Researcher: A lone leucine sits among the charged side chains of a helix on our target, the ribosome-associated translation inhibitor RaiA from Gemmatimonadota. The binder is a nanobody, and numbering runs sequentially along each chain, without an antibody scheme.

Target sequence, possibly one domain of the protein: MDVPPEIAFRGLEPTDALKSRILEGIDDLEEVHSRMVSCRVVVEDTTPGRTSGKVFRVRVDVGIPGNSLVVDWKPETDDDVVDADQAIRNAFSVARRRLRKAGEKTRAGL

Starting nanobody: QVQLVESGGGLVQVGGSLRLSCVVSGSVPVLHKIGWYRQAPGKRREMVADIYLRGRTNYAGSVKGRFTISRDNAKKTSYLQMNNVKPEDTGVYYCRLIYFGDYWGQGTQVTVSS

Modelled complex:
């Protein structure tokens, strides 16, 4: 990918550790799909005002020629709540899997 | 606040070797993707090599097998080892830091003489 990714943090500090986690995730996606043209990542603290823990949402928007892929990761239940670092890892794990499957379908001519 | 400084350019004979360095300073905790580009007179700037955080590399076909890109994350430095240089390698060599911004150095001149 020959352009910088767009990375935004909403409602939390963009620490060096979180930035590095995102960049590792983007590097992993580029390894799986060599024709990525864009990547946008949003990490958001969506904690409701009445909850005691932090709730994070992570969106990964990947541009590829002729298409796009969006992963919008959030916990399924209150028991699935994780910190920002784990939320980022979870979102990129999903994105990597979907991006790999998209590449396989294109090669198969379906 | 982020600055890239290239060094190691100069005059080199055909078939010789030269090592370029790029030191990154400022508020960059991690060198994610760093690359070397070059521009010859009358030509557009072209990618020479790049290296990712985990050490994966890409090379232009015209330099593959002759040039080696490397990085030292502790020193925030990238190196371009240029071996068996050719007249076509003459140009201004630029360091580029990609991700969390798009940063360029001022360039260093490499001149290959016969």
């Amino acid at each position: 990918m020959d352009v910088p990714p767009e990375i935004a943090f909403r409602g939390l500090e963009p620490t060096d550790a979180l930035k590095s986690r995102i960049l590792e995730g983007i590097d992993d996606l580029e390894e799986v799909h060599s024709r990525m043209v864009s990547c946008r990542v949003v990490v958001e603290d969506t904690t409701p005002g009445r909850t005691s823990g932090k709730v994070f949402r992570v969106r990964v928007d990947v541009g590829i020629p002729g298409n796009s892929l969006v992963v919008d990761w959030k916990p399924e239940t209150d028991d699935d709540v994780v910190d920002a670092d784990q939320a980022i890892r979870n979102a990129f794990s999903v994105a990597r899997r979907r991006l790999r499957k998209a590449g396989e379908k294109t090669r198969a001519g379906l | 606040q982020v600055q890239l400084v290239e060094s190691g350019g100069g005059l080199v004979q055909v078939g010789g070797s030269l090592r370029l360095s790029c030191v990154v300073s400022g508020s960059v905790p991690v060198l994610h993707k760093i690359g070397w580009y070059r521009q010859a007179p009358g030509k557009r700037r072209e990618m020479v090599a790049d290296i990712y955080l985990r050490g994966r590399t890409n090379y232009a076909g015209s330099v593959k097998g002759r040039f080696t890109i490397s990085r030292d994350n502790a020193k925030k430095t990238s190196y371009l080892q240029m071996n068996n240089v050719k007249p076509e390698d003459t140009g201004v060599y630029y360091c580029r830091l990609i991700y969390f911004g798009d940063y360029w150095g001022q360039g260093t001149q490499v001149t290959v003489s016969s």

How do the two meet?

Modeller: Nothing here is measured; all structures and effects on binding are computed. That leucine is the target's L23, on a helix that also carries D16, K19, E24, D27, D28, E30 and E31. The nanobody's CDR1 and CDR2 lie along this helix, while CDR3 spans L23 and the target's N-terminal stretch, M1 to I7. Each trial edits the nanobody and is compared with the parent, the best design up to that point.

Researcher: Does H to W at position 32, in CDR1, leave affinity intact?

Modeller: Yes, predicted affinity is about the same, so the parent stays. Histidine rests against the target's L23. Tryptophan also reaches P5, I26 and D27, and hydrogen-bonds to D27 and the L23 backbone. The contacts don't explain why this brings no gain.

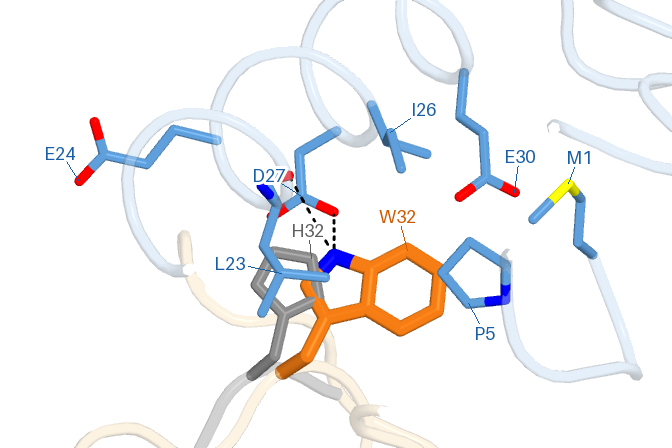
H to W at position 32 near the target's P5, L23, I26 and D27, with the old side chain gray, the new one orange and target residues blue. Dashes in these pictures mark polar contacts in a single prediction; the text goes by what most predictions agree on, which may be fewer bonds.

Researcher: What is the expected outcome of F to I at position 100, in CDR3?

Modeller: Binding is likely comparable, and the edit is not kept. Phenylalanine lies against the target's I7, K19 and L23. Isoleucine holds I7 and K19 but gives up L23, while the binder's R54 gains a salt bridge to D27. A ring seems optional here.

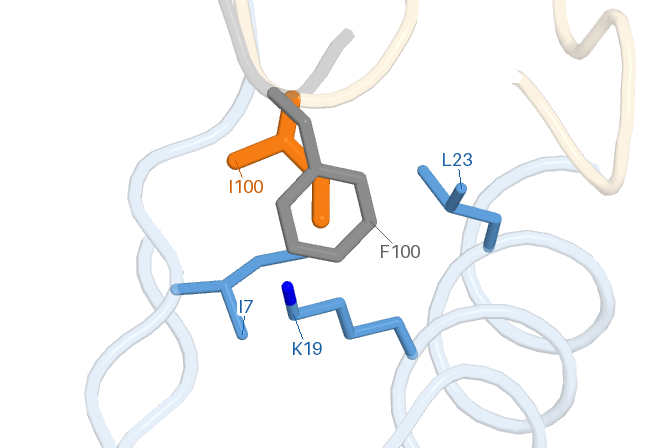
F to I at position 100, with the target's I7, K19 and L23.

Researcher: Is binding impaired by R to S at position 56, in CDR2?

Modeller: No, it is predicted to be preserved, and the parent is unchanged. Arginine only grazes the target's E30 and E31, and serine grazes E31. In this parent there seems little to lose.

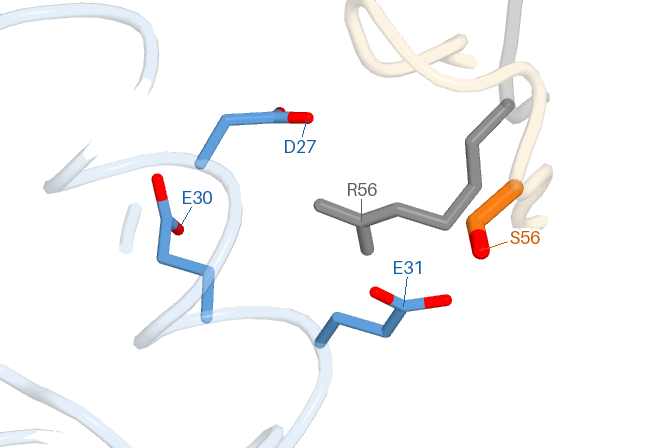
R to S at position 56, with the target's D27, E30 and E31.

Researcher: Does affinity survive R to N at position 54, also in CDR2?

Modeller: Predicted affinity drops, so arginine stays. It forms a salt bridge with the target's D28, whereas the asparagine variant has no reliable placement on the target. A short, neutral amide probably cannot replace a long, positive side chain facing an acid.

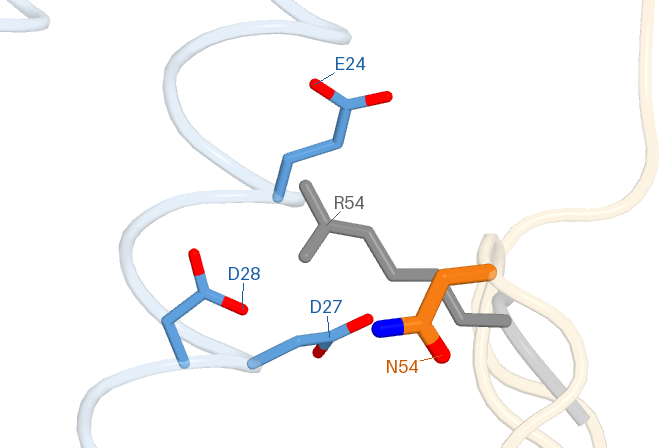
R to N at position 54, with the target's E24, D27 and D28.

Researcher: Give me the expected result of G to T at position 101, in CDR3.

Modeller: Binding is likely impaired, and we keep glycine. It just brushes the target's P4, and with threonine the complex becomes uncertain. The loop may need glycine's backbone freedom or small size, though so faint a contact cannot settle that.

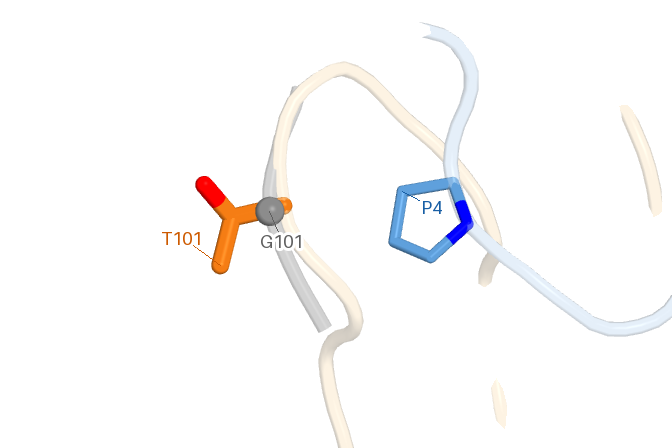
G to T at position 101, with the target's P4.

Researcher: Is binding hurt by F to W at position 100?

Modeller: No, it holds steady in the prediction, so phenylalanine remains. Tryptophan retains the contacts with the target's I7, K19 and L23 and adds F9. With isoleucine also tolerated, this spot appears to accept hydrophobic side chains of quite different sizes.

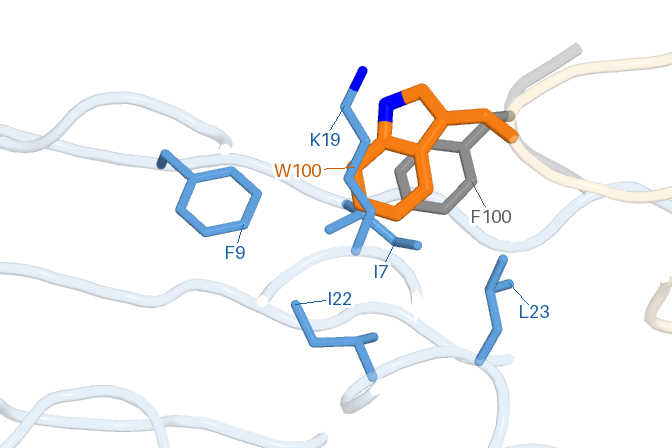
F to W at position 100, with the target's I7, F9, K19 and L23.

Researcher: Does I to L at position 98, in CDR3, leave affinity intact?

Modeller: Predicted affinity actually increases, and this becomes the parent. Isoleucine touches only the target's P4, while leucine lies along D2, V3 and P4. The two are the same size, but leucine branches farther from the backbone, which plausibly fits the N-terminal stretch better.

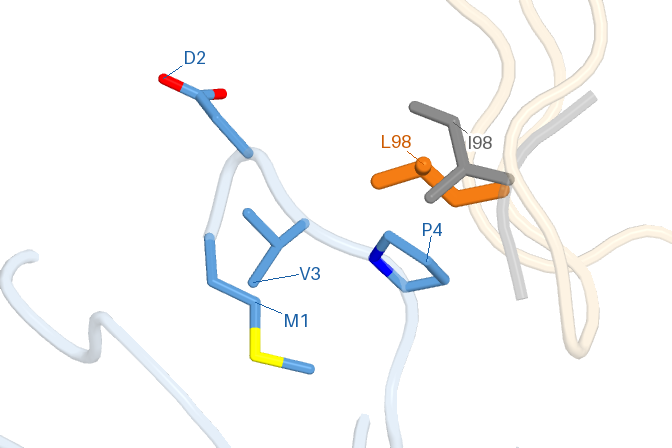
I to L at position 98, with the target's D2, V3 and P4.

Researcher: What should we expect from Y to P at position 99, next door?

Modeller: Binding is likely far weaker than the parent's, and the edit is dropped. Tyrosine sits against the target's L23; the proline variant cannot be placed with confidence. Proline removes the aromatic surface and constrains the CDR3 backbone, and either could matter.

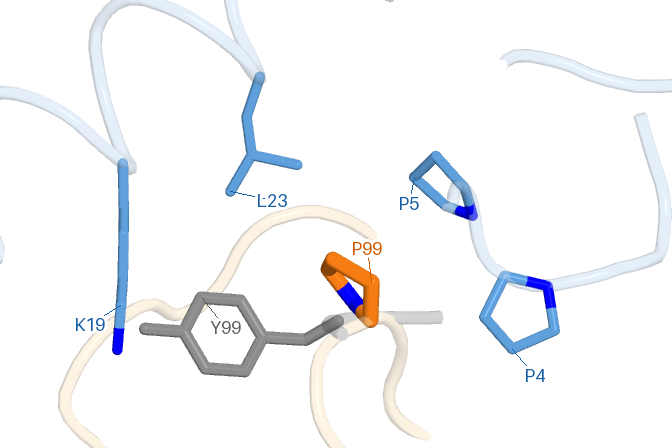
Y to P at position 99, with the target's P4, P5, K19 and L23.

Researcher: Is binding impaired by R to I at position 56?

Modeller: Yes, the prediction is weaker, so arginine stays. In the current parent it lies against the target's E30 and E31, and isoleucine keeps only E31. Serine was tolerated in the earlier parent, so lost charge is a doubtful explanation by itself. Arginine may matter more now, or a branched hydrophobe may suit this acidic edge poorly.

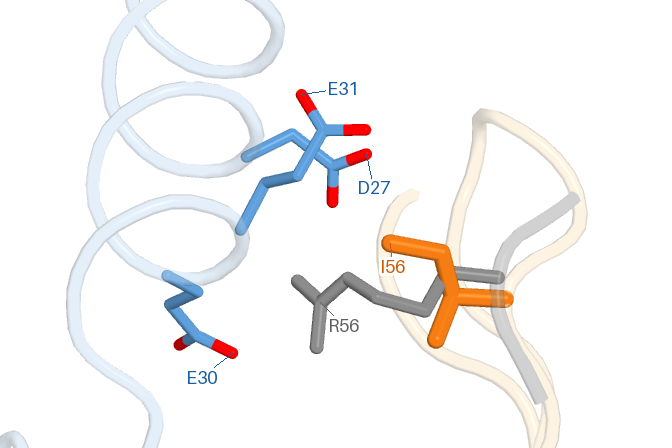
R to I at position 56, with the target's D27, E30 and E31.

Researcher: Does R to Y at position 54 preserve affinity?

Modeller: No, predicted affinity falls sharply, and the parent stands. Arginine now bridges to the target's E24 as well as D28, while tyrosine yields no trustworthy complex. A small neutral residue and a large one have both fared worse, which points to the positive charge.

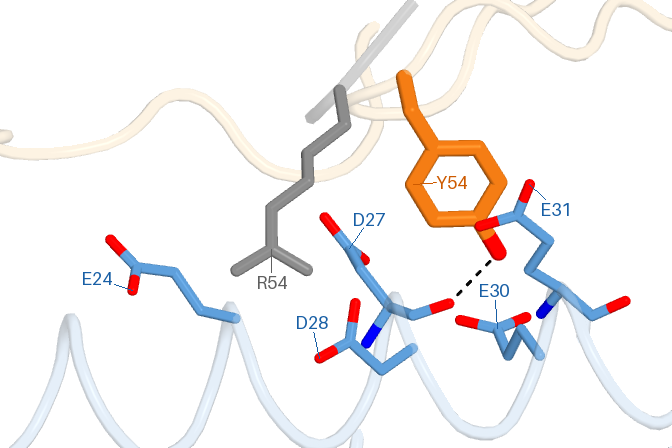
R to Y at position 54, with the target's E24, D27 and D28.

Researcher: What is the expected outcome of L to R at position 53, in CDR2?

Modeller: Binding is likely impaired, so leucine is retained. It rests against the target's E24 and D27. Arginine keeps those contacts and forms salt bridges with both, and the binder's H32 gains a hydrogen bond to D27. However, the binder's D50 comes close to the target's D2. That repulsion, or the cost of stripping water from the charges, may outweigh the new bonds.

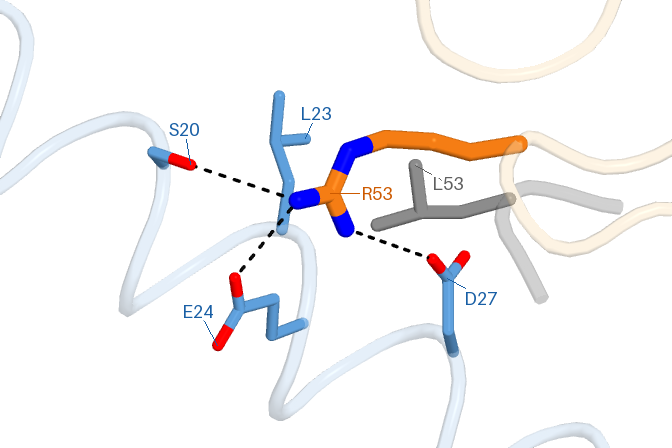
L to R at position 53, with the target's L23, E24 and D27.

Researcher: Is binding impaired by H to F at position 32?

Modeller: Not at all; it is predicted to be enhanced, and the edit carries forward. Where histidine meets only the target's L23, phenylalanine contacts M1, P5, L23, I26 and D27, although the binder's V30 loses touch with S20. A nonpolar ring seems to suit this largely hydrophobic patch between helix and N-terminus. Tryptophan covered similar ground in the earlier parent without benefit, so exact fit may matter more than coverage.

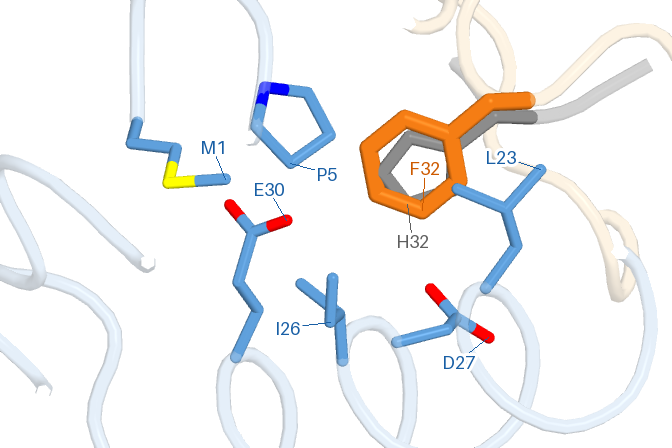
H to F at position 32, with the target's M1, P5, L23, I26 and D27.

Researcher: Does P to V at position 29, in CDR1, leave affinity intact?

Modeller: Computed affinity rises, making this the new parent. Both residues lie against the target's D16, and the binder's Y52 loses its hydrogen bond to E30, so the contacts don't account for the gain. Removing proline might let CDR1 settle more comfortably.

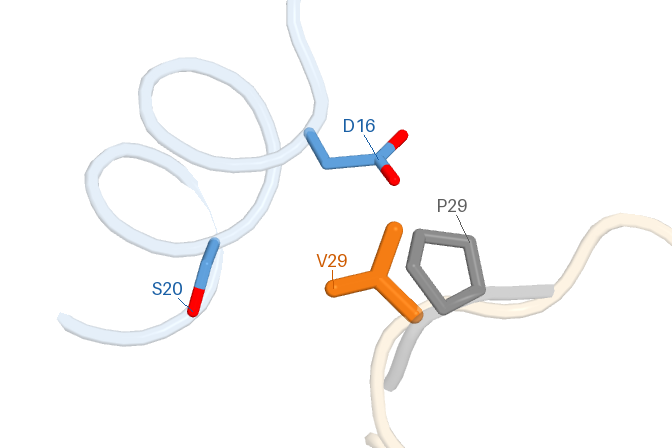
P to V at position 29, with the target's D16 and S20.

Researcher: Give me the expected result of L to K at position 98.

Modeller: Binding is likely much worse, and leucine stays. It follows the target's D2, V3 and P4, whereas no convincing arrangement emerges with lysine. Despite the nearby aspartate, this position seems to need nonpolar contact with valine and proline.

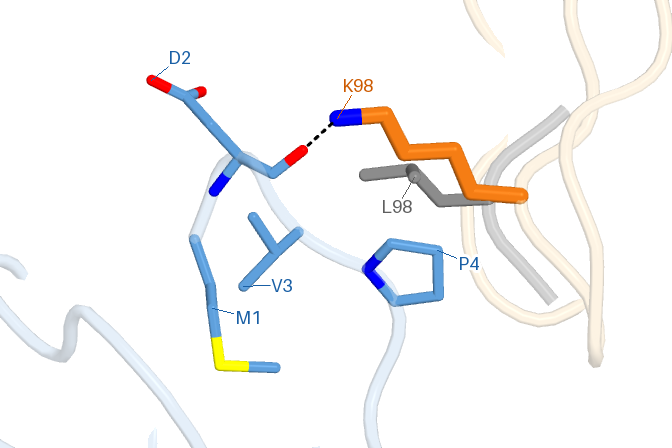
L to K at position 98, with the target's D2, V3 and P4.

Researcher: Is binding hurt by Y to W at position 99?

Modeller: Yes, it is predicted to weaken, so we keep tyrosine. Its contact with the target's L23 gives way to glancing touches on P4, P5 and L23. The larger ring apparently cannot seat itself as closely.

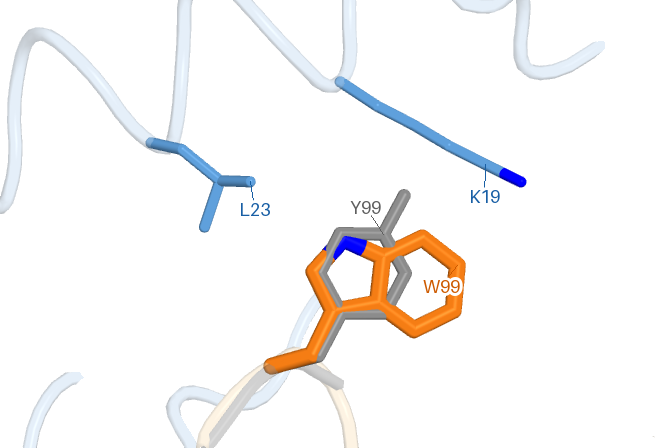
Y to W at position 99, with the target's K19 and L23.

Researcher: Does affinity hold with F to I at position 32?

Modeller: No, predicted affinity drops steeply, and the edit is discarded. In this parent phenylalanine covers the target's P5, L23, I26 and D27; isoleucine reaches only L23. Elsewhere the binder's L53 leaves L23, R56 loses a salt bridge to D27, and R96 loses one to D2. The binder's V29 and V30 gain contact with S20, and its K33 pairs with D2, apparently without compensating. Hydrophobicity alone seems insufficient here.

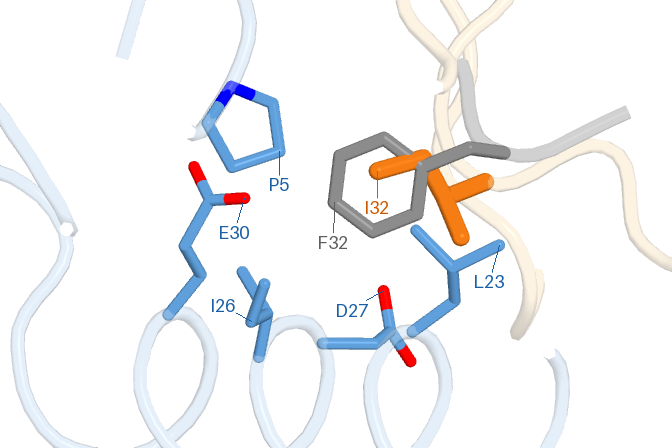
F to I at position 32, with the target's P5, L23, I26 and D27.

Researcher: What is the expected outcome of F to L at position 32?

Modeller: Binding is likely impaired, though less than with isoleucine, and phenylalanine stays. Leucine retains the target's P5, L23 and D27 but misses I26. The binder again gains contacts from V30 to S20 and K33 to D2, and loses those from L53 to L23, R56 to D27 and F100 to P5. Leucine probably fills more of the ring's space than isoleucine does, but still too little.

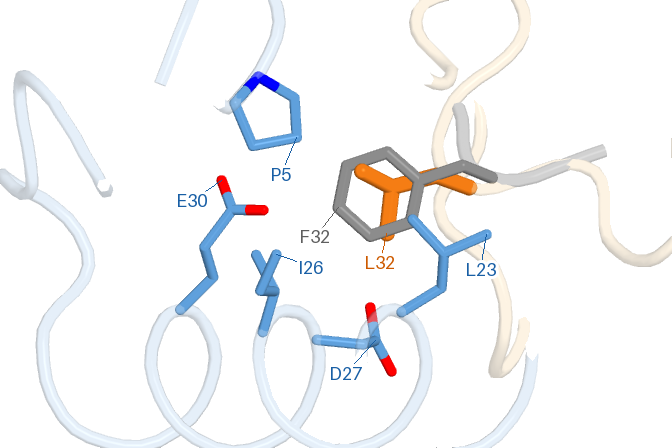
F to L at position 32, with the target's P5, L23, I26 and D27.

Researcher: Is binding impaired by Y to R at position 99?

Modeller: Yes, severely in the prediction, so the parent is kept. Tyrosine's ring lies on the target's L23, and the arginine variant has no dependable binding arrangement. A charge is probably a poor partner for leucine. Taken with proline and tryptophan, this suggests a preference for a ring of about tyrosine's size.

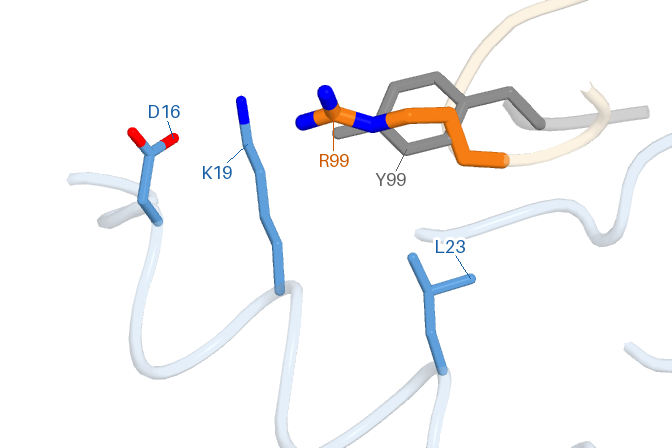
Y to R at position 99, with the target's D16, K19 and L23.

Researcher: Does R to D at position 96, in CDR3, leave affinity intact?

Modeller: No, predicted affinity falls a long way, and arginine remains. It grips the target's D2 through a salt bridge and a hydrogen bond to the backbone. With aspartate, how the proteins meet is unresolved. It can supply neither interaction and would presumably repel D2.

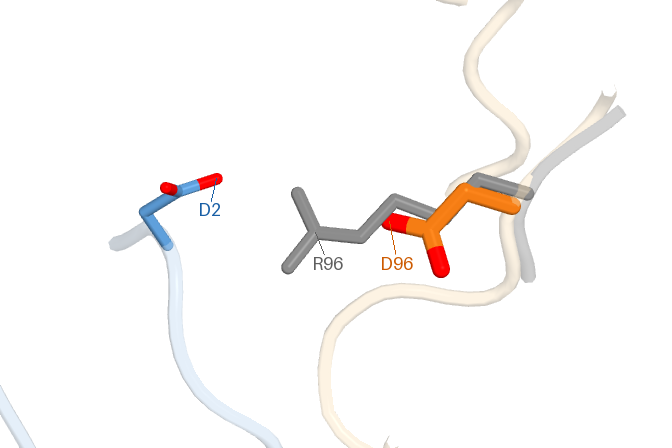
R to D at position 96 beside the target's D2, with the variant laid onto the earlier design's pose.

Researcher: Which design comes out best overall?

Modeller: The one combining I to L at position 98, H to F at position 32 and P to V at position 29. It is predicted to bind far better than the start, with a confidently modelled interface.

Final nanobody: QVQLVESGGGLVQVGGSLRLSCVVSGSVVVLFKIGWYRQAPGKRREMVADIYLRGRTNYAGSVKGRFTISRDNAKKTSYLQMNNVKPEDTGVYYCRLLYFGDYWGQGTQVTVSS

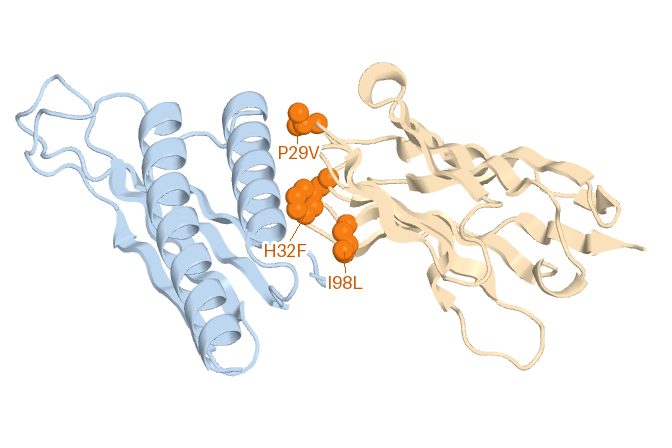
The whole final complex, with the target pale blue, the binder pale orange and the side chains that differ from the start as orange spheres.

Researcher: So what does this target want from a binder?

Modeller: The predictions favor a well-fitted hydrophobic center with positive charges around it. The binder's F32 spans the target's P5, L23, I26 and D27, its Y99 rests on L23, and its L98 follows D2 to P4. Those positions appear particular about shape, while position 100, over I7 and K19, accepts phenylalanine, isoleucine or tryptophan.

Around that center, they favor arginine at binder position 54, facing the target's D27 and D28, and at 96, holding D2. Arginine at 56 also pairs with D27, though the evidence for needing it is mixed. Leucine is preferred to arginine at 53, glycine to threonine at 101, and valine to proline at 29, the last for unclear reasons.

They argue against positive charges at 98 or 99, proline or tryptophan at 99, aliphatic substitutes for the ring at 32, neutral replacements at 54 and an acid at 96. Extra contacts alone are a poor guide: tryptophan at 32 and arginine at 53 both add polar bonds, and neither improves predicted binding.